# Tuning a minibinder against a Planctomycetia protein

The target is a carboxypeptidase regulatory-like domain-containing protein from Planctomycetia.

Target sequence: MKTHRIIAAALGLFVLAGCSGNSPKTYSVSGKVALVGGDTQKLAGHHIEVALATDPTVRAAGVIGPDGTFSLETLHAGAVLKGVKEGQYQVRILPADEDDNGTKLKKPPIAAKHFKFESSGLSLQVPTTGDVNLELSPR

Starting binder sequence: MPPKIVKVEVQKRIVSAFMDDGDIFYFKLLKDGKLKPVPIFEPALDMYKEKYPDSFEKFIKEIEERAKEILKNQ

Structure prediction before any mutation:
Amino acid sequence: MKTHRIIAAALGLFVLAGCSGNSPKTYSVSGKVALVGGDTQKLAGHHIEVALATDPTVRAAGVIGPDGTFSLETLHAGAVLKGVKEGQYQVRILPADEDDNGTKLKKPPIAAKHFKFESSGLSLQVPTTGDVNLELSPR
Amino acid sequence: MPPKIVKVEVQKRIVSAFMDDGDIFYFKLLKDGKLKPVPIFEPALDMYKEKYPDSFEKFIKEIEERAKEILKNQ
């Protein structure tokens, strides 16, 4: 009778998977931000931040690279986790202290509406269907 | 007028300061009782510091004091 081997194997695999299950489910979120009519390289060092529309205390953020690329991370229970919890998010942009060349930024290159979740005009759904593409209006 | 702190929460040594304008600032509470901004959320705090430089030290100390009080009651 082979019934006992099946039961034991299934229980063993379940226990191993359970050891990693203390964290909330997150989904990979990455993509590009572009400055419409401007030099996207000026966005380097800016941050993208997202807030869950139904509970704005749920946040994720990431840094924008020189080519406009970003990936998001979530703060949960004292740990930074890759990815974002499921849901619909409002998006805002936070300016860098410096550009990619180390020059102090005195006037961010983007329209001021993007600094606030409620005026940004930007949103995203998690899980995503591939890379996210966001377009920012220039100053 | 700087935004006012509405609420401070502490979970596993992460301090969240909720502001009356809807912003939230995140810190790691160090063993010496000082706050270290969580890096991926630090630019929002930098914007606050840039806009209200004269109030910033007092603001940070207020969050520290509230966080310490919360931990004392846990």

Every effect here comes from comparing predicted interfaces, so structures and outcomes alike are computed rather than measured.

## Round 1: phenylalanine 41 to leucine, aspartate 46 to serine

What happens when the binder's loop residue Phe41 becomes leucine and Asp46, in its first helix, becomes serine?

Prediction: The pair underperforms in silico. Neither version docks convincingly, so contacts offer no explanation. The starting design remains the parent, the best design so far.

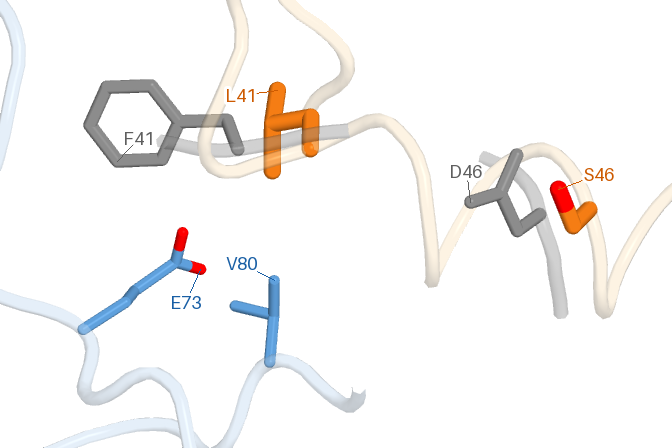
Phenylalanine 41 to leucine and aspartate 46 to serine, parent overlaid on the new pose, with old side chains gray, new ones orange, and target Glu73 and Val80 blue. Dashes in these pictures mark polar contacts in a single prediction; the text goes by what most predictions agree on, which may be fewer bonds.

## Round 2: isoleucine 24 to tryptophan

Does a bulky tryptophan suit the binder's third strand in place of Ile24?

Prediction: The swap is predicted to be deleterious and is dropped. Where the large ring would meet the target is uncertain.

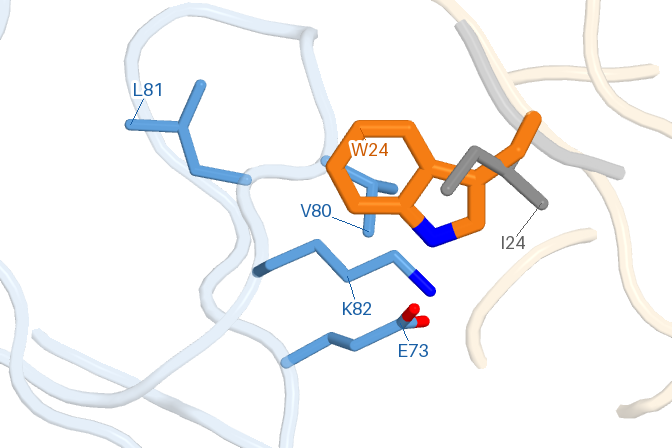
Isoleucine 24 to tryptophan, parent overlaid on the new pose, with target Glu73, Val80, Leu81 and Lys82.

## Round 3: aspartate 23 to valine

What if neighboring Asp23 gives up its negative charge to become valine?

Prediction: This variant underperforms the parent. Valine generally suits strands, but no reliable binding pose emerges.

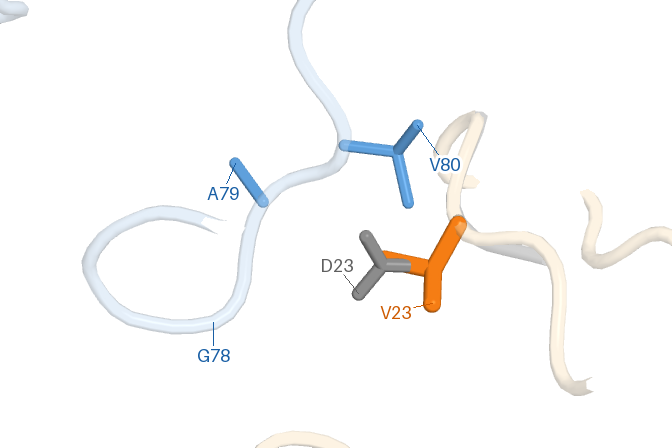
Aspartate 23 to valine, parent overlaid on the new pose, with target Gly78, Ala79 and Val80.

## Round 4: valine 38 to tryptophan, isoleucine 40 to aspartate

How does the binder's loop respond to tryptophan for Val38 and aspartate for Ile40?

Prediction: Together they are computed to be deleterious. With the docking unresolved, neither bulk nor charge can be blamed.

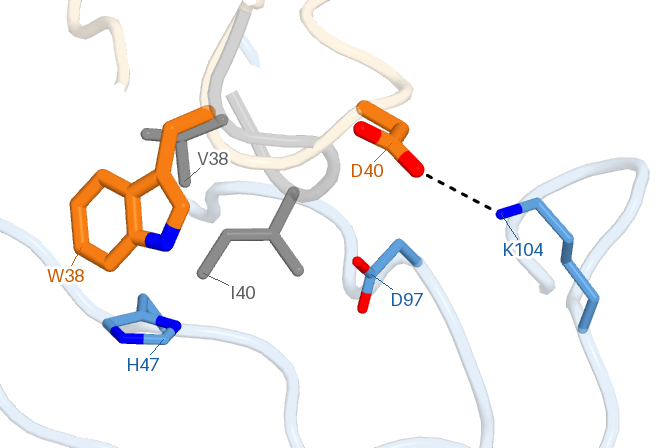
Valine 38 to tryptophan and isoleucine 40 to aspartate, parent overlaid on the new pose, with target His47, Asp97 and Lys104.

## Round 5: isoleucine 40 to histidine

What if binder Ile40 alone changes, taking histidine's polar ring?

Prediction: Histidine underperforms in silico, and the binder's placement stays uncertain. Ile40 is kept.

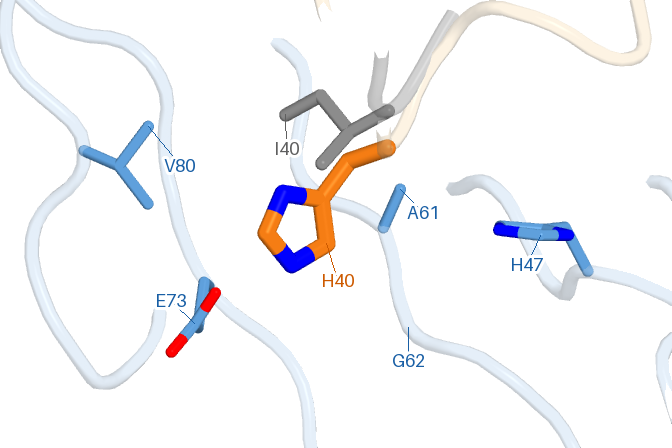
Isoleucine 40 to histidine, with target His47, Ala61 and Glu73.

## Round 6: lysine 12 to isoleucine, methionine 47 to glutamine

Suppose the binder's loop residue Lys12 becomes hydrophobic isoleucine while its helical Met47 becomes polar glutamine: what follows?

Prediction: The expected effect is deleterious, with no trustworthy complex to show why.

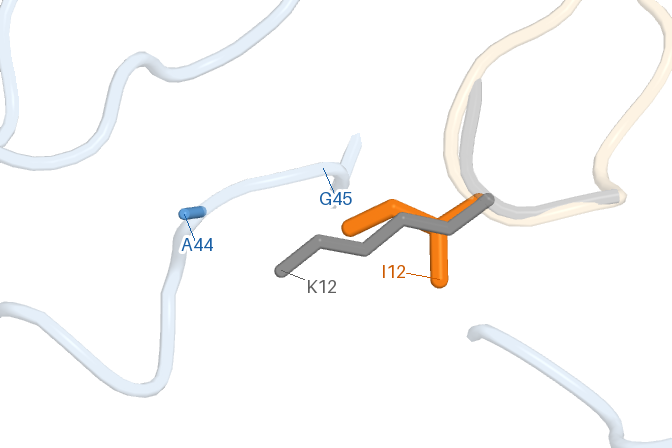
Lysine 12 to isoleucine, parent overlaid on the new pose, with target Ala44 and Gly45.

## Round 7: isoleucine 14 to valine, isoleucine 40 to alanine

Does it help to trim two binder side chains, second-strand Ile14 to valine and loop Ile40 to alanine?

Prediction: The trimmed design underperforms and settles into no clear pose. Both swaps are set aside.

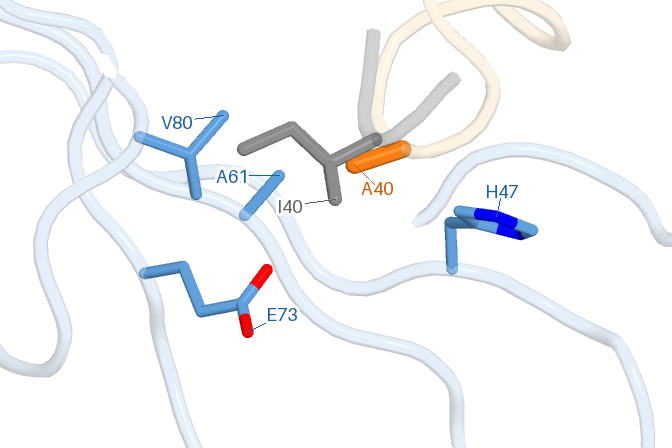
Isoleucine 40 to alanine, with target His47, Ala61, Glu73 and Val80.

## Round 8: tyrosine 26 to glutamine

Can a flexible glutamine replace aromatic Tyr26 in the binder's third strand?

Prediction: The change is predicted to be deleterious. Neither residue has dependable contacts to compare.

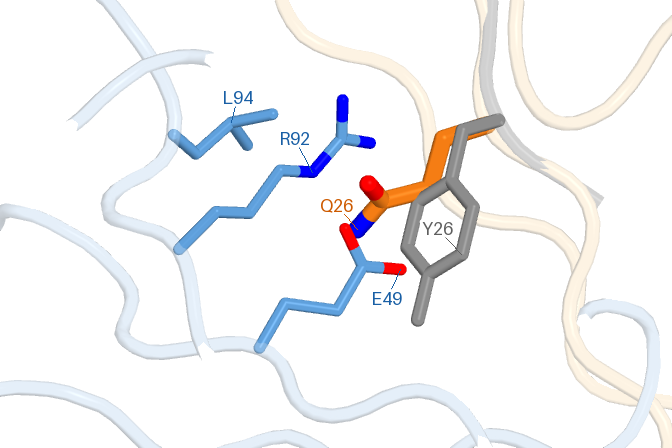
Tyrosine 26 to glutamine, parent overlaid on the new pose, with target Glu49, Arg92 and Leu94.

## Round 9: valine 38 to asparagine

What about making the binder's loop more polar, with asparagine for Val38?

Prediction: Asparagine underperforms valine in silico, and the binding mode remains undefined.

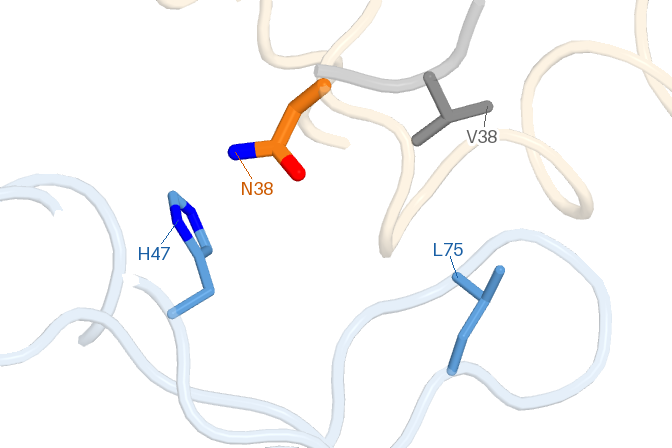
Valine 38 to asparagine, with target His47 and Leu75.

## Round 10: lysine 12 to glycine, phenylalanine 41 to tyrosine

How do two binder loop swaps fare, glycine for Lys12 and tyrosine for Phe41?

Prediction: They are modelled as deleterious. One adds flexibility and the other a hydroxyl, but no credible pose links either to the result.

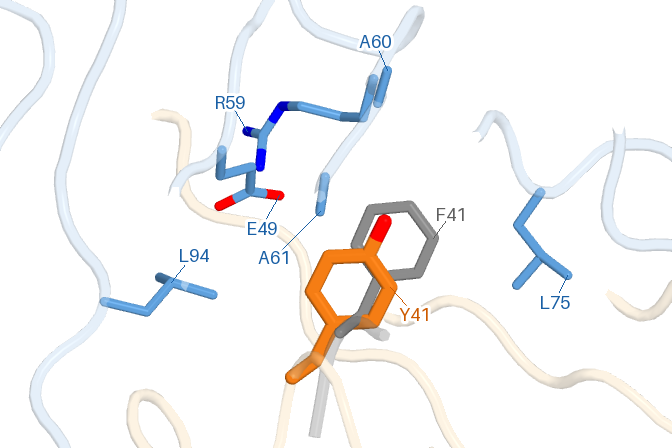
Phenylalanine 41 to tyrosine, with target Glu49, Arg59, Ala61 and Leu75.

## Round 11: tyrosine 26 to isoleucine, alanine 44 to threonine

What do branched side chains bring, with isoleucine for the binder's strand residue Tyr26 and threonine for its helical Ala44?

Prediction: The combination underperforms. Threonine favors helices less than alanine does, though without a reliable complex that is only a possible cause.

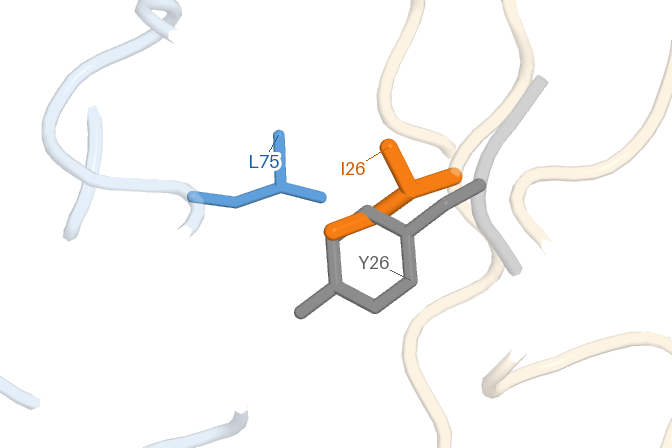
Tyrosine 26 to isoleucine, parent overlaid on the new pose, with target Leu75.

## Round 12: isoleucine 24 to lysine

Is a positively charged lysine useful in place of the binder's strand residue Ile24?

Prediction: Like tryptophan, lysine is predicted to be deleterious here. The docking is too uncertain to interpret.

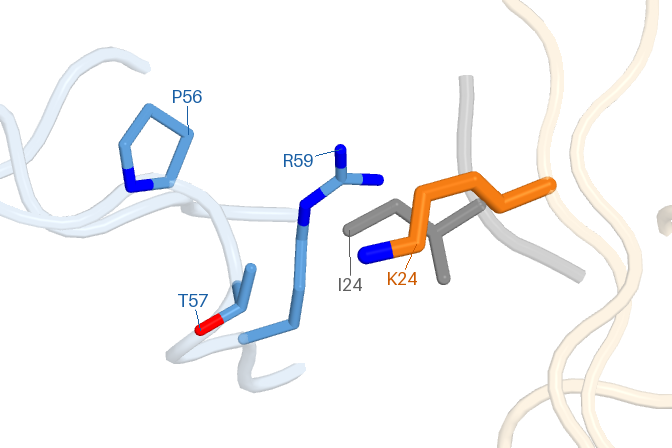
Isoleucine 24 to lysine, with target Pro56, Thr57 and Arg59.

## Round 13: tyrosine 26 to lysine, isoleucine 40 to leucine

What if lysine replaces binder Tyr26 instead, while loop Ile40 becomes its isomer leucine?

Prediction: This pair underperforms in silico, again without a settled pose. The starting design is still the parent.

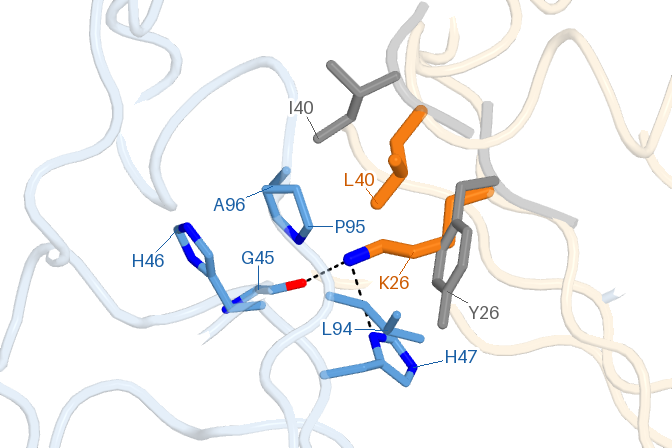
Tyrosine 26 to lysine and isoleucine 40 to leucine, parent overlaid on the new pose, with target His47, Leu94 and Pro95.

## Round 14: isoleucine 14 to valine, aspartate 46 to leucine

What comes of pairing valine for the binder's strand residue Ile14 with leucine for its helical Asp46?

Prediction: The pair is predicted to be beneficial, and this design becomes the parent. A well-defined pose appears, with binder Val14 against target Gly78 and binder Leu46 against target Asp97.

An aspartate at position 46 might be repelled by target Asp97, whereas leucine is uncharged and favors helices. Still, removing that charge in round 1 and introducing Val14 in round 7 both lost in other pairings, and neither present swap is tested alone, so the credit stays shared.

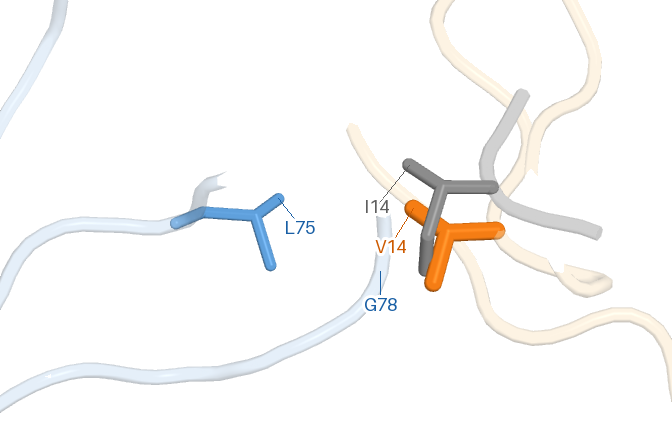
Isoleucine 14 to valine, with target Leu75 and Gly78.

## Round 15: proline 43 to leucine

How does leucine do in place of Pro43, near the start of the binder's first helix?

Prediction: It is computed to be strongly deleterious. In the parent, Pro43 nestles against target His47 and Leu94, but with leucine the defined pose is lost. The longer side chain may not fit there.

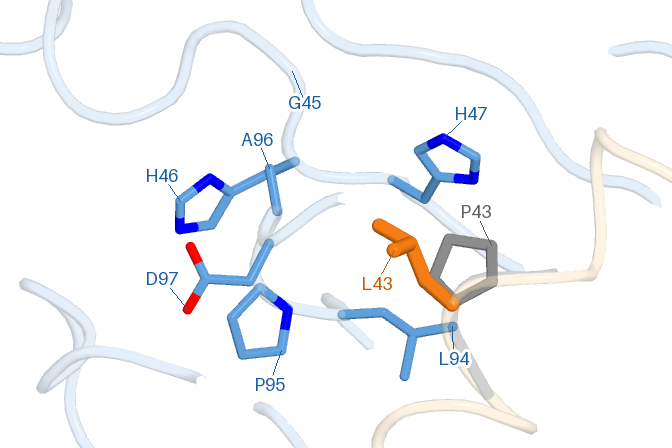
Proline 43 to leucine, with target His47, Leu94, Pro95 and Ala96.

## Round 16: phenylalanine 41 to leucine, proline 43 to glutamine

What if binder Pro43 becomes glutamine while loop Phe41 becomes leucine?

Prediction: The variant underperforms by a wide margin and no longer docks convincingly. The parent's Phe41 lies across target Glu49, Arg59, Ala60, Ala61 and Leu75, a patch that leucine may cover less well than a flat ring. Glutamine could also crowd target His47 and Leu94, and the two effects cannot be separated.

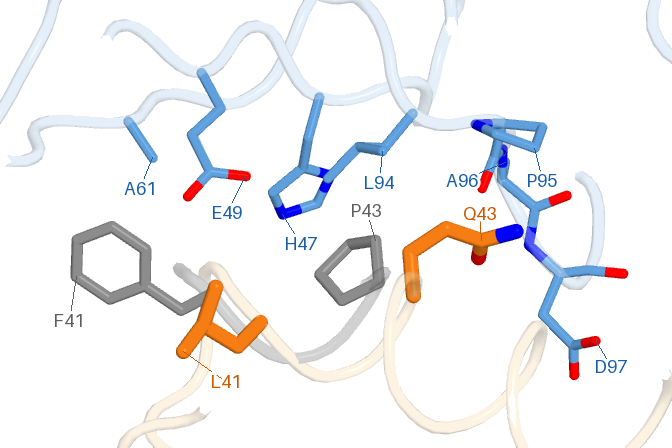
Phenylalanine 41 to leucine and proline 43 to glutamine, variant overlaid on the parent's pose, with target His47, Glu49, Ala61 and Leu94.

## Round 17: isoleucine 24 to methionine

Can methionine, also hydrophobic but unbranched, stand in for Ile24 on the binder's third strand?

Prediction: The swap is predicted to be deleterious, so Ile24 stays. Both residues rest on target Thr57 and Arg59, but the backbone hydrogen bond from binder Gly22 to target Arg59 disappears. Isoleucine's branching may hold the strand in a shape that supports this bond.

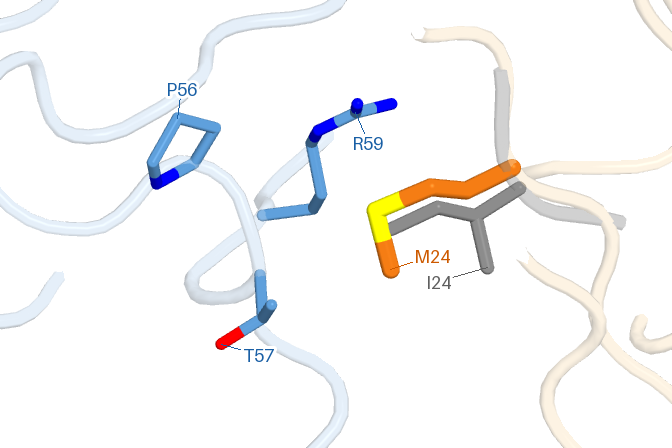
Isoleucine 24 to methionine, with target Pro56, Thr57 and Arg59.

## Round 18: glutamate 42 to lysine

What does reversing a charge do, with lysine for Glu42 in the binder's first helix?

Prediction: Lysine greatly outperforms glutamate in silico and is carried forward. Glu42 has no consistent target contact, and Lys42 only grazes target Asp97. Elsewhere, binder Gln11 gains contact with target Ala77, binder Val14 reaches target Leu75, and binder Ile40 forms a backbone hydrogen bond to target His47.

So light a touch hardly explains the gain. Plausibly, reversing the charge near an acidic target loop relieves repulsion and lets the whole binder seat better.

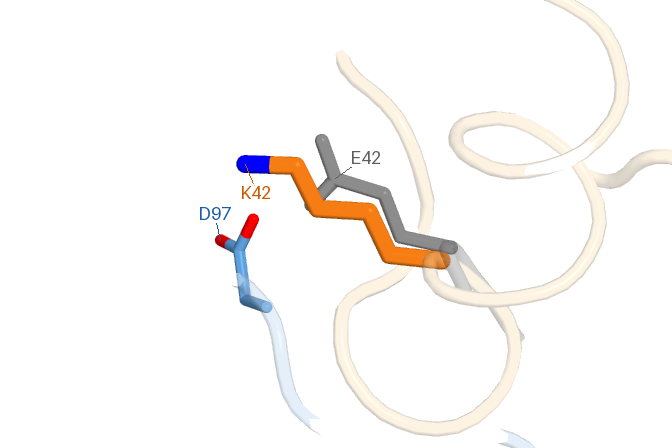
Glutamate 42 to lysine, with target Asp97.

## Round 19: proline 43 to alanine, glutamate 50 to tyrosine

How does the same binder helix take alanine for Pro43 together with tyrosine for Glu50?

Prediction: The pair is predicted to be beneficial, and both swaps are kept. Ala43 preserves proline's contacts with target His47 and Leu94. Where Glu50 met only target Lys104, Tyr50 spreads over target Glu98, Gly102, Thr103, Lys104 and Leu105, hydrogen bonding to Glu98 and the Gly102 backbone.

Binder Leu46 shifts from target Asp97 to Ala96 and Glu98, and binder Lys49 gains a salt bridge with target Glu98. Tyrosine's ring and hydroxyl appear well matched to this loop, although alanine may contribute too.

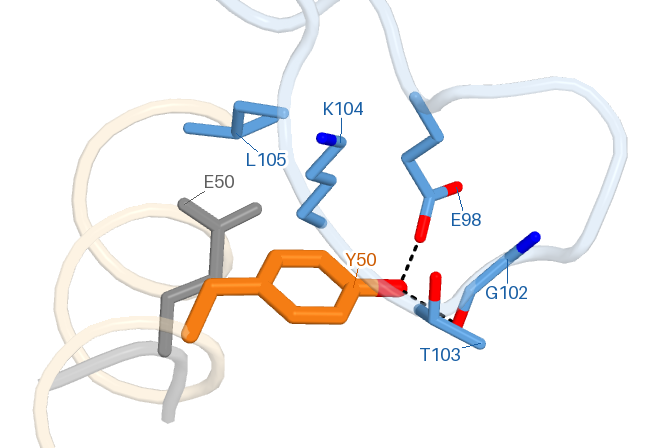
Glutamate 50 to tyrosine, with target Glu98, Gly102, Thr103, Lys104 and Leu105.

## The final design and what the target favors

The round 19 design is the best overall, far outperforming the start in silico with a confidently predicted interface. It carries Val14, Lys42, Ala43, Leu46 and Tyr50.

Final binder sequence: MPPKIVKVEVQKRVVSAFMDDGDIFYFKLLKDGKLKPVPIFKAALLMYKYKYPDSFEKFIKEIEERAKEILKNQ

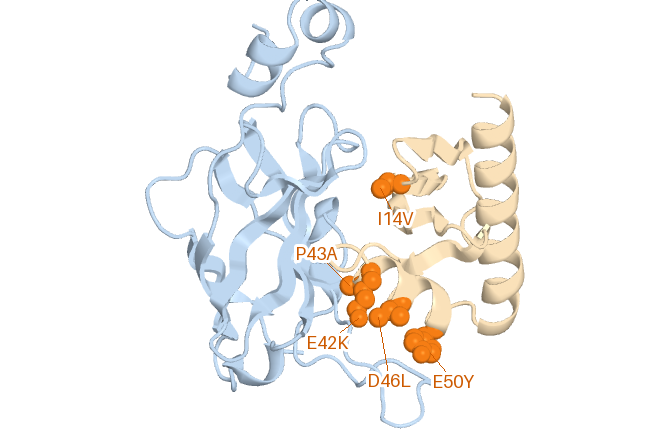
The final complex, target pale blue and binder pale orange, with side chains that differ from the start as orange spheres.

The predictions favor a binder helix that sheds negative charge near target Asp97 and Glu98. That means lysines at 42 and 49, hydrophobic leucine at 46, and a ring that can hydrogen bond at 50. Binder Met47 adds hydrophobic contact with target Leu94, Pro95, Leu105 and Phe115.

At the center, they favor aromatic Phe41 and a compact proline or alanine at binder position 43. Along the binder's strands, they favor branched hydrophobic residues, with Val14 by target Leu75 and Ile24 by target Thr57 and Arg59. Backbone hydrogen bonds from binder Gly22 and Ile40 support the modelled interface, as does a salt bridge from binder Asp23 to target Arg92, so acidic residues do have a place.

The predictions argue against glutamate at binder position 42, longer side chains at 43, and tryptophan, lysine or methionine at 24. Every variant that replaces binder Asp23, Tyr26, Val38, Ile40 or Phe41 also underperforms, though that evidence comes from paired swaps or uncertain poses.